# Fitting an antibody to a putative partitioning-associated protein

The site on this target posed a mixed chemical problem. A helix presented valine, alanine and methionine side chains alongside a charged glutamate, while nearby strands and loops added a leucine, an arginine and several small polar groups. A binder had to cover the nonpolar surface while giving hydrogen-bond partners to the polar atoms it shielded from water.

The target was a putative partitioning-associated protein from Gammaproteobacteria: MITDIDSIGIVTPVAFKEMLATGNVESASIQVSEKGLIIVLQLGASTRILGRSRGGARCFHSVDGAASVLLQHGIYQFNVDVEGWLPRTLTRNKGRSLLGKASDDL

The starting binder was an antibody Fv: VH: QVQLQQSGAELSKPGASVKMSCKASGYTFEDYSMHWIKQRPGQGLEWIGYILLAIDHIEYNQNFKDKATLTADKSSSTAYMELSSLTSEDSAVYYCARGTLGLAYWGQGTTLTVSS VL: DIQLTQSPSSLAVSAGDNVTMSCKSSQSLFNIRQGKNLLAWYQQKPGQSPKLLIYWASTRASGVPDRFTGSGSGTDFTLTISRVQVEDLAIYYCHQHLKRSTFGGGTKLEIK

Predicted complex (target, then binder):
Amino acid sequence: MITDIDSIGIVTPVAFKEMLATGNVESASIQVSEKGLIIVLQLGASTRILGRSRGGARCFHSVDGAASVLLQHGIYQFNVDVEGWLPRTLTRNKGRSLLGKASDDL
Amino acid sequence: QVQLQQSGAELSKPGASVKMSCKASGYTFEDYSMHWIKQRPGQGLEWIGYILLAIDHIEYNQNFKDKATLTADKSSSTAYMELSSLTSEDSAVYYCARGTLGLAYWGQGTTLTVSS
Amino acid sequence: DIQLTQSPSSLAVSAGDNVTMSCKSSQSLFNIRQGKNLLAWYQQKPGQSPKLLIYWASTRASGVPDRFTGSGSGTDFTLTISRVQVEDLAIYYCHQHLKRSTFGGGTKLEIK
Repeated sequence: MITDIDSIGIVTPVAFKEMLATGNVESASIQVSEKGLIIVLQLGASTRILGRSRGGARCFHSVDGAASVLLQHGIYQFNVDVEGWLPRTLTRNKGRSLLGKASDDL
Repeated sequence: QVQLQQSGAELSKPGASVKMSCKASGYTFEDYSMHWIKQRPGQGLEWIGYILLAIDHIEYNQNFKDKATLTADKSSSTAYMELSSLTSEDSAVYYCARGTLGLAYWGQGTTLTVSS
Repeated sequence: DIQLTQSPSSLAVSAGDNVTMSCKSSQSLFNIRQGKNLLAWYQQKPGQSPKLLIYWASTRASGVPDRFTGSGSGTDFTLTISRVQVEDLAIYYCHQHLKRSTFGGGTKLEIK
């Protein structure tokens, strides 16, 4: 789990597209942070988190949501490291309310 | 609006070095690449290299690896190119241009004349 | 390195003619992640900086007249100028940015 987002640089969507256009996206992974799932990128020799246009890391509620962004950009091979992630199906299995919220950004 | 303002014309002697600038405005400087292009009088465009500002990655045309040095100052939104060991072959107009969807924005060019 | 070969090196036409010029690449310019051919066309009028006309092989840049049309894919690309006007007097360059960056040698268009 990533607990120090501030120590890892952010890349804006515009800069990410520039890295794609120049062939500088070496690898991608979906990882857990304290704010949700994030996309971690190897950009040349640098490690960056995919951010938002207004700043800050882009966070996802689901693996499918994060993967969709990577697939839209032609990245079909990536790692998923979800240690510590509790998807909705597992939270229901822990014996809490069966009437949990339907909001699960699938 | 996007603007790239290049430094003024240079007159230099053989063997010297020159550093020219390209000041960017109207966009987030570090989100884009900055390219440099050479054009000798009456000749075509020759790509020198680029800097990818978000990750400070620099690529050079092989012919310019020992000639050009690309740098940038993010705080002033200014890209620089230094040309070393000048010869008459370096006499040209030099352009900076911003990347991504092709080179949509170009500076006005800096004319370098190398003569004794 | 990717080589771009433009042809013809020059041509002269009358105003109102249609012209076609070619850019051939030594390697495919298709970028699978973007789903685009990373080829652009530029116009350079005498005494001016180059101006982007076309990017992604066929997408017209903002403010470029409809008479400029880019086409082709992979290794073979074409710029067509329909109903050529006197102000189209320029040198036209193709440009790839798939691997580093490369310009073609240019095609000089003259108006008789």

All structures here were generated by a model, and the effects on binding were predicted from them rather than measured. Binder residues are labelled VH or VL and numbered sequentially along each chain.

At the start, VH made most of the contacts. Its D31 and Y32 lay against target V14, its S33 and T100 hydrogen-bonded to target E18, and its CDR-H2 loop covered the region around target M19 and T22. VL contributed R33, which rested on target G74. Each round began from the best design so far.

## Round 1: VH D31L

Leucine replaced VH D31, a CDR-H1 aspartate that hydrogen-bonded to target T12 and packed against V14. The modelled interface deteriorated sharply, and the substitution was dropped. No reliable bound arrangement emerged. A leucine side chain cannot hydrogen-bond, so losing the polar link to target T12 may have outweighed any benefit of a greasier surface.

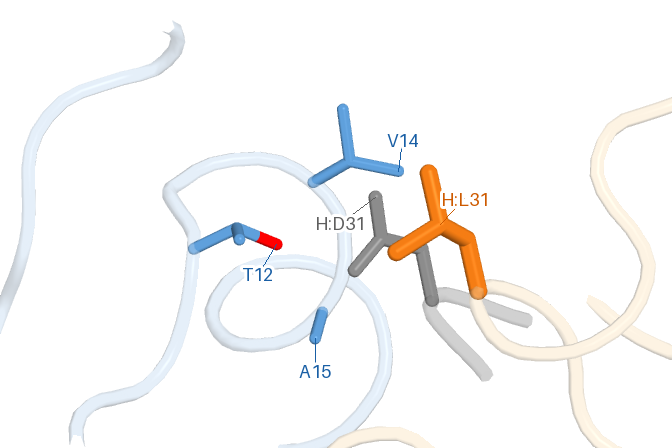
VH D31L is shown with the old side chain in gray, the new one in orange, and target T12, V14 and A15 in blue. Here and below, any dashes link polar atoms that lie close in one sampled model; the text follows the consensus of the predictions, so the two can differ.

## Round 2: VL H97M

VL H97, in CDR-L3, only grazed target A21 before it was changed to methionine. The modelled interaction stayed about the same, so histidine was retained. Methionine made the same marginal contact, suggesting that neither side chain contributed much in this setting.

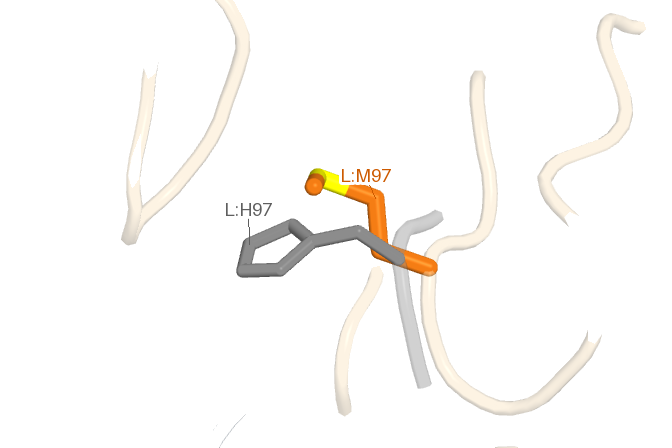
VL H97M is shown with no target residue near enough to be drawn.

## Round 3: VL R33L

In CDR-L1, VL R33 lay against target G74 and was exchanged for leucine. This was expected to hurt binding badly and was not kept. The model could no longer place the antibody with confidence. Arginine combines a long, flexible stem with a charged tip, and leucine may have lacked the reach or polarity that this target loop required.

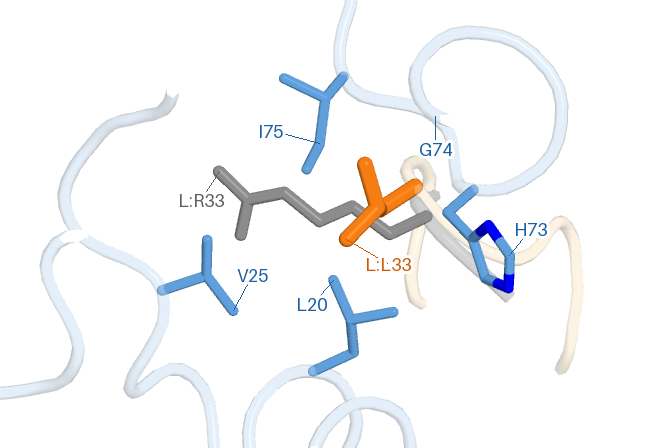
VL R33L is laid onto the earlier design's pose beside target L20, V25, H73, G74 and I75.

## Round 4: VH I55L

VH I55, in CDR-H2, nestled against target M19, L43 and S46. With its isomer leucine in that place, the modelled interaction became much weaker, and isoleucine stayed. The variant had no dependable binding geometry. Because the two residues share size and hydrophobicity, the result suggested that the patch was sensitive to side-chain shape.

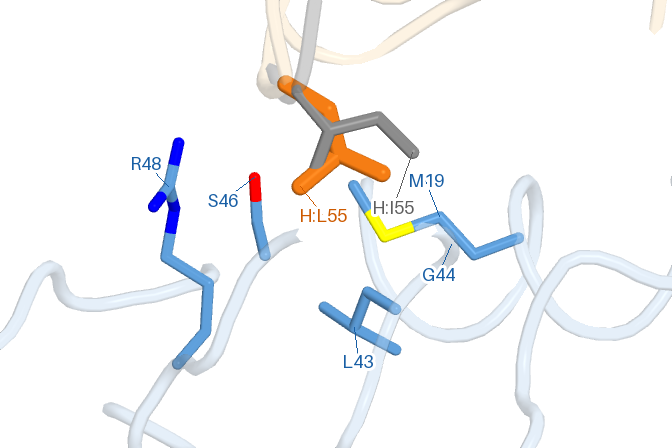
VH I55L is shown with target M19, L43, G44, S46 and R48.

## Round 5: VL R33I

Isoleucine was tried in place of VL R33, the arginine resting on target G74. The modelled interface deteriorated severely, leaving the starting sequence as the best design so far. Again, no convincing complex formed. Two differently branched hydrocarbons had now fared alike, which pointed to the loss of arginine's length or charge as the likely cause.

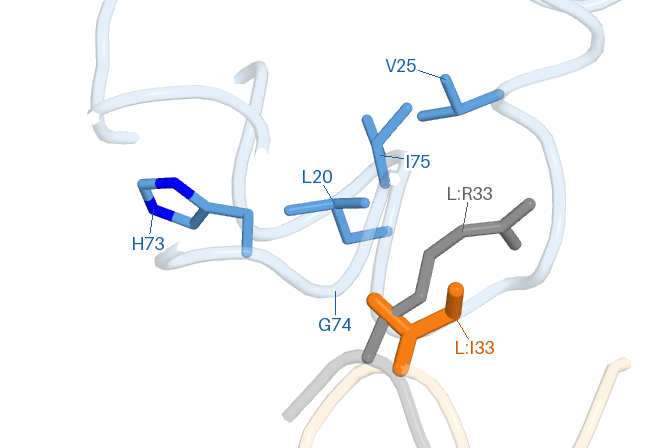
VL R33I is overlaid on the earlier design's pose near target L20, V25, H73, G74 and I75.

## Round 6: VH T100G

VH T100, in CDR-H3, hydrogen-bonded through its backbone to target E18. Changing it to glycine removed the side chain. The modelled interface improved, and the substitution was carried forward.

The same backbone bond remained, so that contact alone did not explain the gain. Glycine takes little room and allows backbone angles that threonine disfavors, which may have let the loop settle more comfortably around the glutamate.

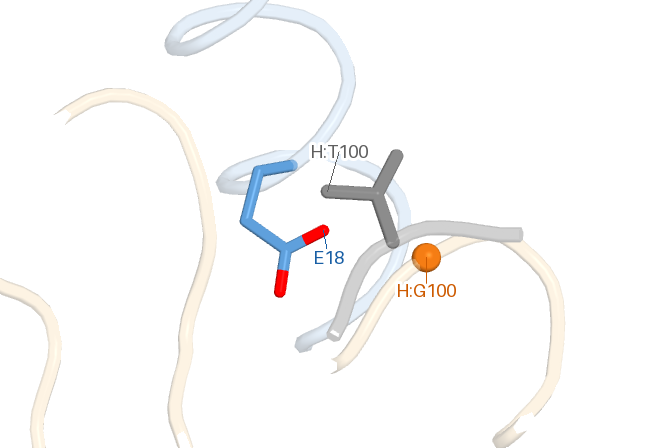
VH T100G is shown next to target E18.

## Round 7: VH I55V with VL L38F and H97S

This round combined VH I55V, VL L38F and VL H97S. In the best design so far, VH I55 touched target M19, L43, S46 and R48, VL L38 had no consistent contact, and VL H97 hydrogen-bonded to the backbone of target A21. The modelled interaction got weaker, and the set was discarded.

VH V55 kept only target M19 and R48. VL F38 skimmed target L20, A21 and G23, while VL S97 lost the hydrogen bond and merely brushed target A21, T22 and G23. Thinner packing or the missing bond could have been responsible, but their effects could not be separated.

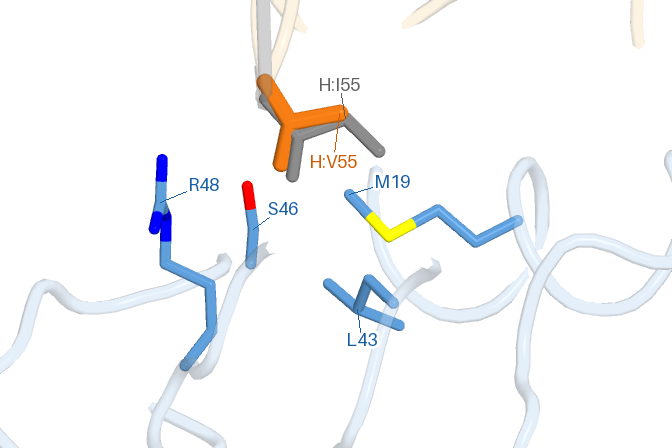
VH I55V is shown with target M19, L43, S46 and R48.

## Round 8: VH I55V with VL I32P and L38F

Here VH I55V and VL L38F were joined by VL I32P. VH I55 sat on the patch around target M19, VL I32 grazed target G74 and Y76, and VL L38 had no stable partner. The modelled interface was essentially unchanged in quality, and none of the three was adopted.

VH V55 again reached only target M19 and R48, and VL P32 made no lasting contact, but VL F38 now packed against target A21. Gains on VL may have offset a loss on VH.

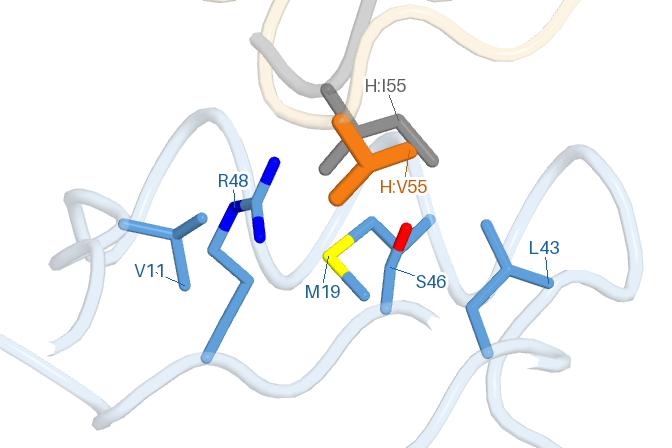
VH I55V is shown among target V11, M19, L43, S46 and R48.

## Round 9: VH I55V

VH I55V was then made alone, trimming one carbon from the side chain that touched target M19, L43, S46 and R48. The substitution was expected to hurt greatly and was rejected.

This time valine kept those neighbors, but VH S33 lost its packing against target E18. The shorter side chain may have reached its patch at a cost to the fit elsewhere. The result also suggested that the VL substitutions in rounds 7 and 8 had masked a harmful change.

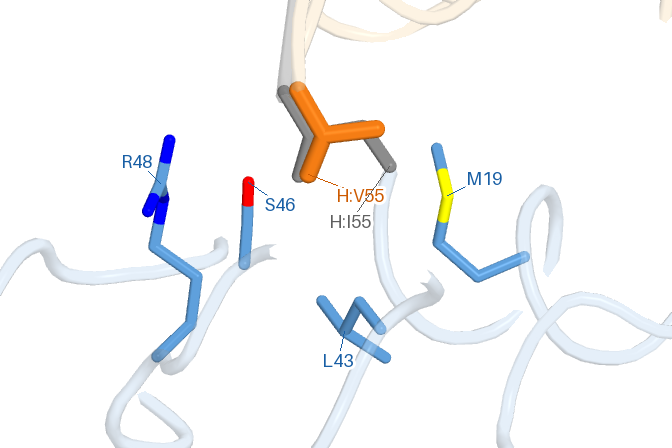
VH I55V is shown beside target M19, L43, S46 and R48.

## Round 10: VH L101D

Aspartate replaced VH L101, a CDR-H3 leucine with no persistent target contact. The modelled interaction got stronger, making this variant, which also carried VH T100G, the best design so far.

VH D101 only brushed target A21, while VL R33 regained the packing on target G74 seen at the start. The benefit was therefore probably indirect, perhaps through a change in loop conformation or in how VL met the target.

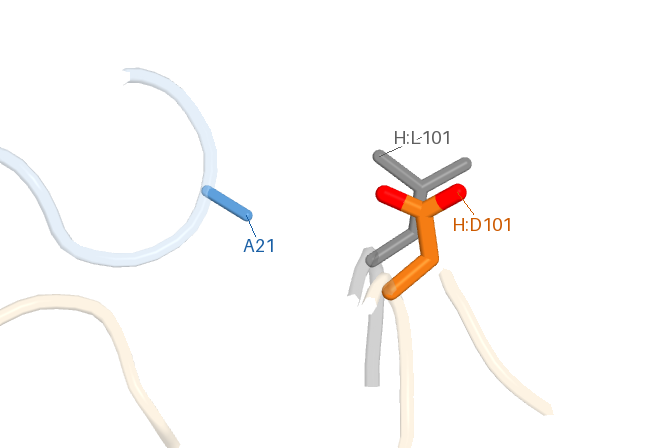
VH L101D is shown near target A21.

## Round 11: VH I55D

VH I55, still against target M19, L43, S46 and R48, was changed to aspartate. The modelled interface deteriorated drastically, and the substitution was set aside. No trustworthy placement was found. Aspartate could in principle pair with target R48, but stripping water from a charge beside methionine and leucine probably cost too much, especially with the nonpolar packing gone.

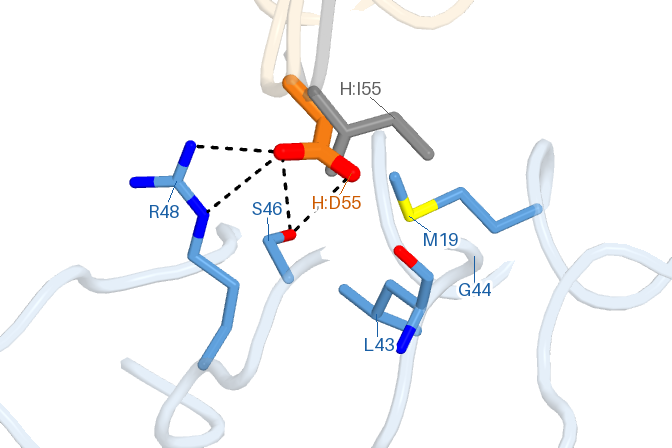
VH I55D is shown with target M19, L43, G44, S46 and R48.

## Round 12: VH L52W with VL L38V and L98E

Three leucines changed together through VH L52W, VL L38V and VL L98E. VH L52 had packed against target M19 and N24, VL L38 had lightly touched target A21, and VL L98 had no regular contact. The modelled interaction became far weaker, and all three leucines stayed.

The complex was too uncertain for its contacts to be read. Tryptophan may have crowded the target helix, although either VL substitution could also have contributed.

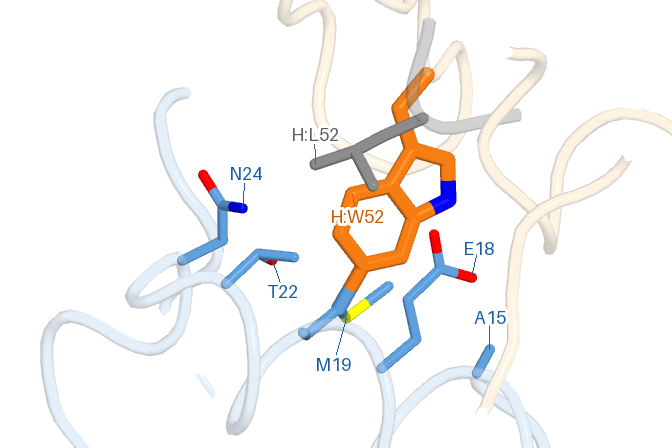
VH L52W is shown with target A15, E18, M19, T22 and N24.

## Round 13: VH A54Y

Tyrosine replaced VH A54, whose backbone hydrogen-bonded to target R48. The change was expected to hurt severely and was not carried forward.

The tyrosine hydrogen-bonded to the backbone of target I10 and T12 and packed against V11, A15 and M19. However, the bond to target R48 disappeared, and VH I55 lost contact with target S46. The large ring plausibly gained its contacts by shifting CDR-H2 away from a better position on the strands.

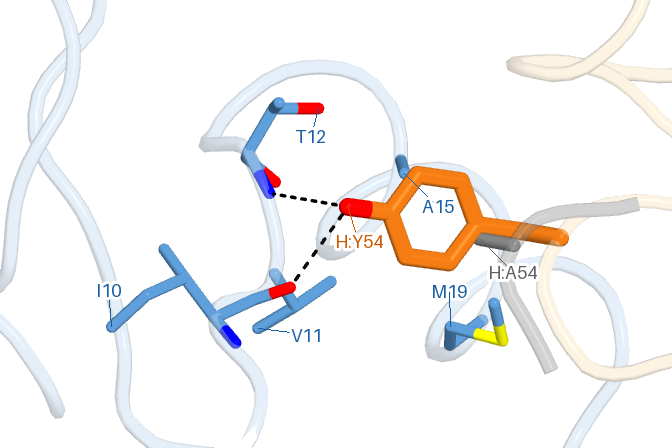
VH A54Y is shown with target I10, V11, T12, A15 and M19.

## Round 14: VL L38F, H97S and R100G

This round made VL L38F, H97S and R100G together. Beforehand, VL L38 grazed target A21, VL H97 hydrogen-bonded to that alanine's backbone, and VL R100 had no sustained contact. The modelled interface improved, and all three were kept.

VL F38 packed against target A21, VL S97 touched it only lightly, and VL G100 remained without a steady partner. A flat ring over alanine's methyl group may have more than repaid the lost hydrogen bond. That reading fitted round 8, but VL L38F was never tested alone, so the credit belonged to the set.

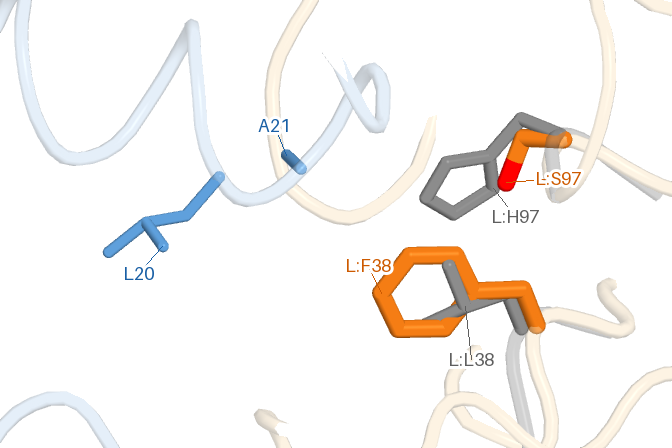
VL L38F and H97S are shown beside target L20 and A21.

## Round 15: VH G100T

VH G100, bonded through its backbone to target E18, was changed back to threonine. The modelled interaction grew much weaker, so glycine remained. Threonine kept the backbone bond and even added another hydrogen bond to target E18, so the contacts did not account for the loss. As round 6 had suggested, a side chain here may have crowded or strained the loop.

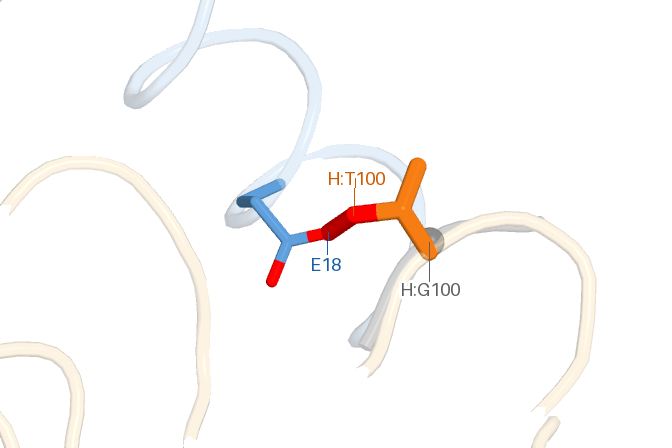
VH G100T is shown next to target E18.

## Round 16: VH L52Q

Glutamine replaced VH L52, which now lay against target M19, T22 and N24. The modelled interface deteriorated steeply, and leucine was retained.

VH Q52 touched only target M19. Elsewhere, VH D31 lost its packing on target A15, and VH A54 lost its backbone bond to target R48. Leucine's compact, nonpolar shape probably helped seat both CDR-H1 and CDR-H2.

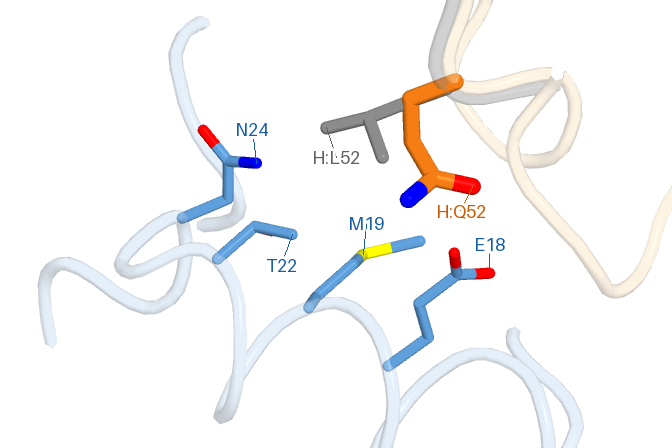
VH L52Q is shown with target E18, M19, T22 and N24.

## The resulting design

The best design overall came from round 14 and carried VH T100G and L101D with VL L38F, H97S and R100G. Its modelled interaction was far stronger than that of the starting design, and its interface was predicted with confidence.

Its sequence was: VH: QVQLQQSGAELSKPGASVKMSCKASGYTFEDYSMHWIKQRPGQGLEWIGYILLAIDHIEYNQNFKDKATLTADKSSSTAYMELSSLTSEDSAVYYCARGGDGLAYWGQGTTLTVSS VL: DIQLTQSPSSLAVSAGDNVTMSCKSSQSLFNIRQGKNFLAWYQQKPGQSPKLLIYWASTRASGVPDRFTGSGSGTDFTLTISRVQVEDLAIYYCHQSLKGSTFGGGTKLEIK

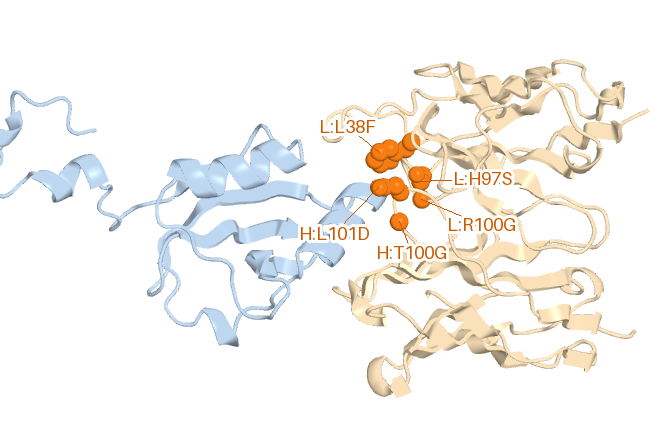
The whole final complex is shown with the target in pale blue, the binder in pale orange, and the side chains that differ from the start as orange spheres.

## What this target wanted from a binder

The predictions favored closely fitted aliphatic side chains around target M19, namely VH L52 and VH I55. Every single substitution at these positions was expected to hurt greatly, even leucine or valine in place of isoleucine. Beside them, the small VH A54 offered its backbone to target R48, while VH Y50 covered target T22 and hydrogen-bonded to N24.

Among the polar contacts, the favored design paired VH D31 with target T12, and both VH S33 and the backbone of VH G100 with target E18. Glycine was preferred to threonine at VH 100, and aspartate to leucine at VH 101, probably for indirect reasons.

On VL, the predictions favored the long, polar R33, which finally packed against target V25 and G74 and hydrogen-bonded to the V25 backbone. They also favored aromatic VL F38 over target A21, at least together with VL S97 and G100.

The changes to avoid, according to the predictions, were aliphatic replacements for VH D31 or VL R33, polar side chains at VH 52 or 55, and added bulk at VH 54 or 100, even when that bulk brought new hydrogen bonds.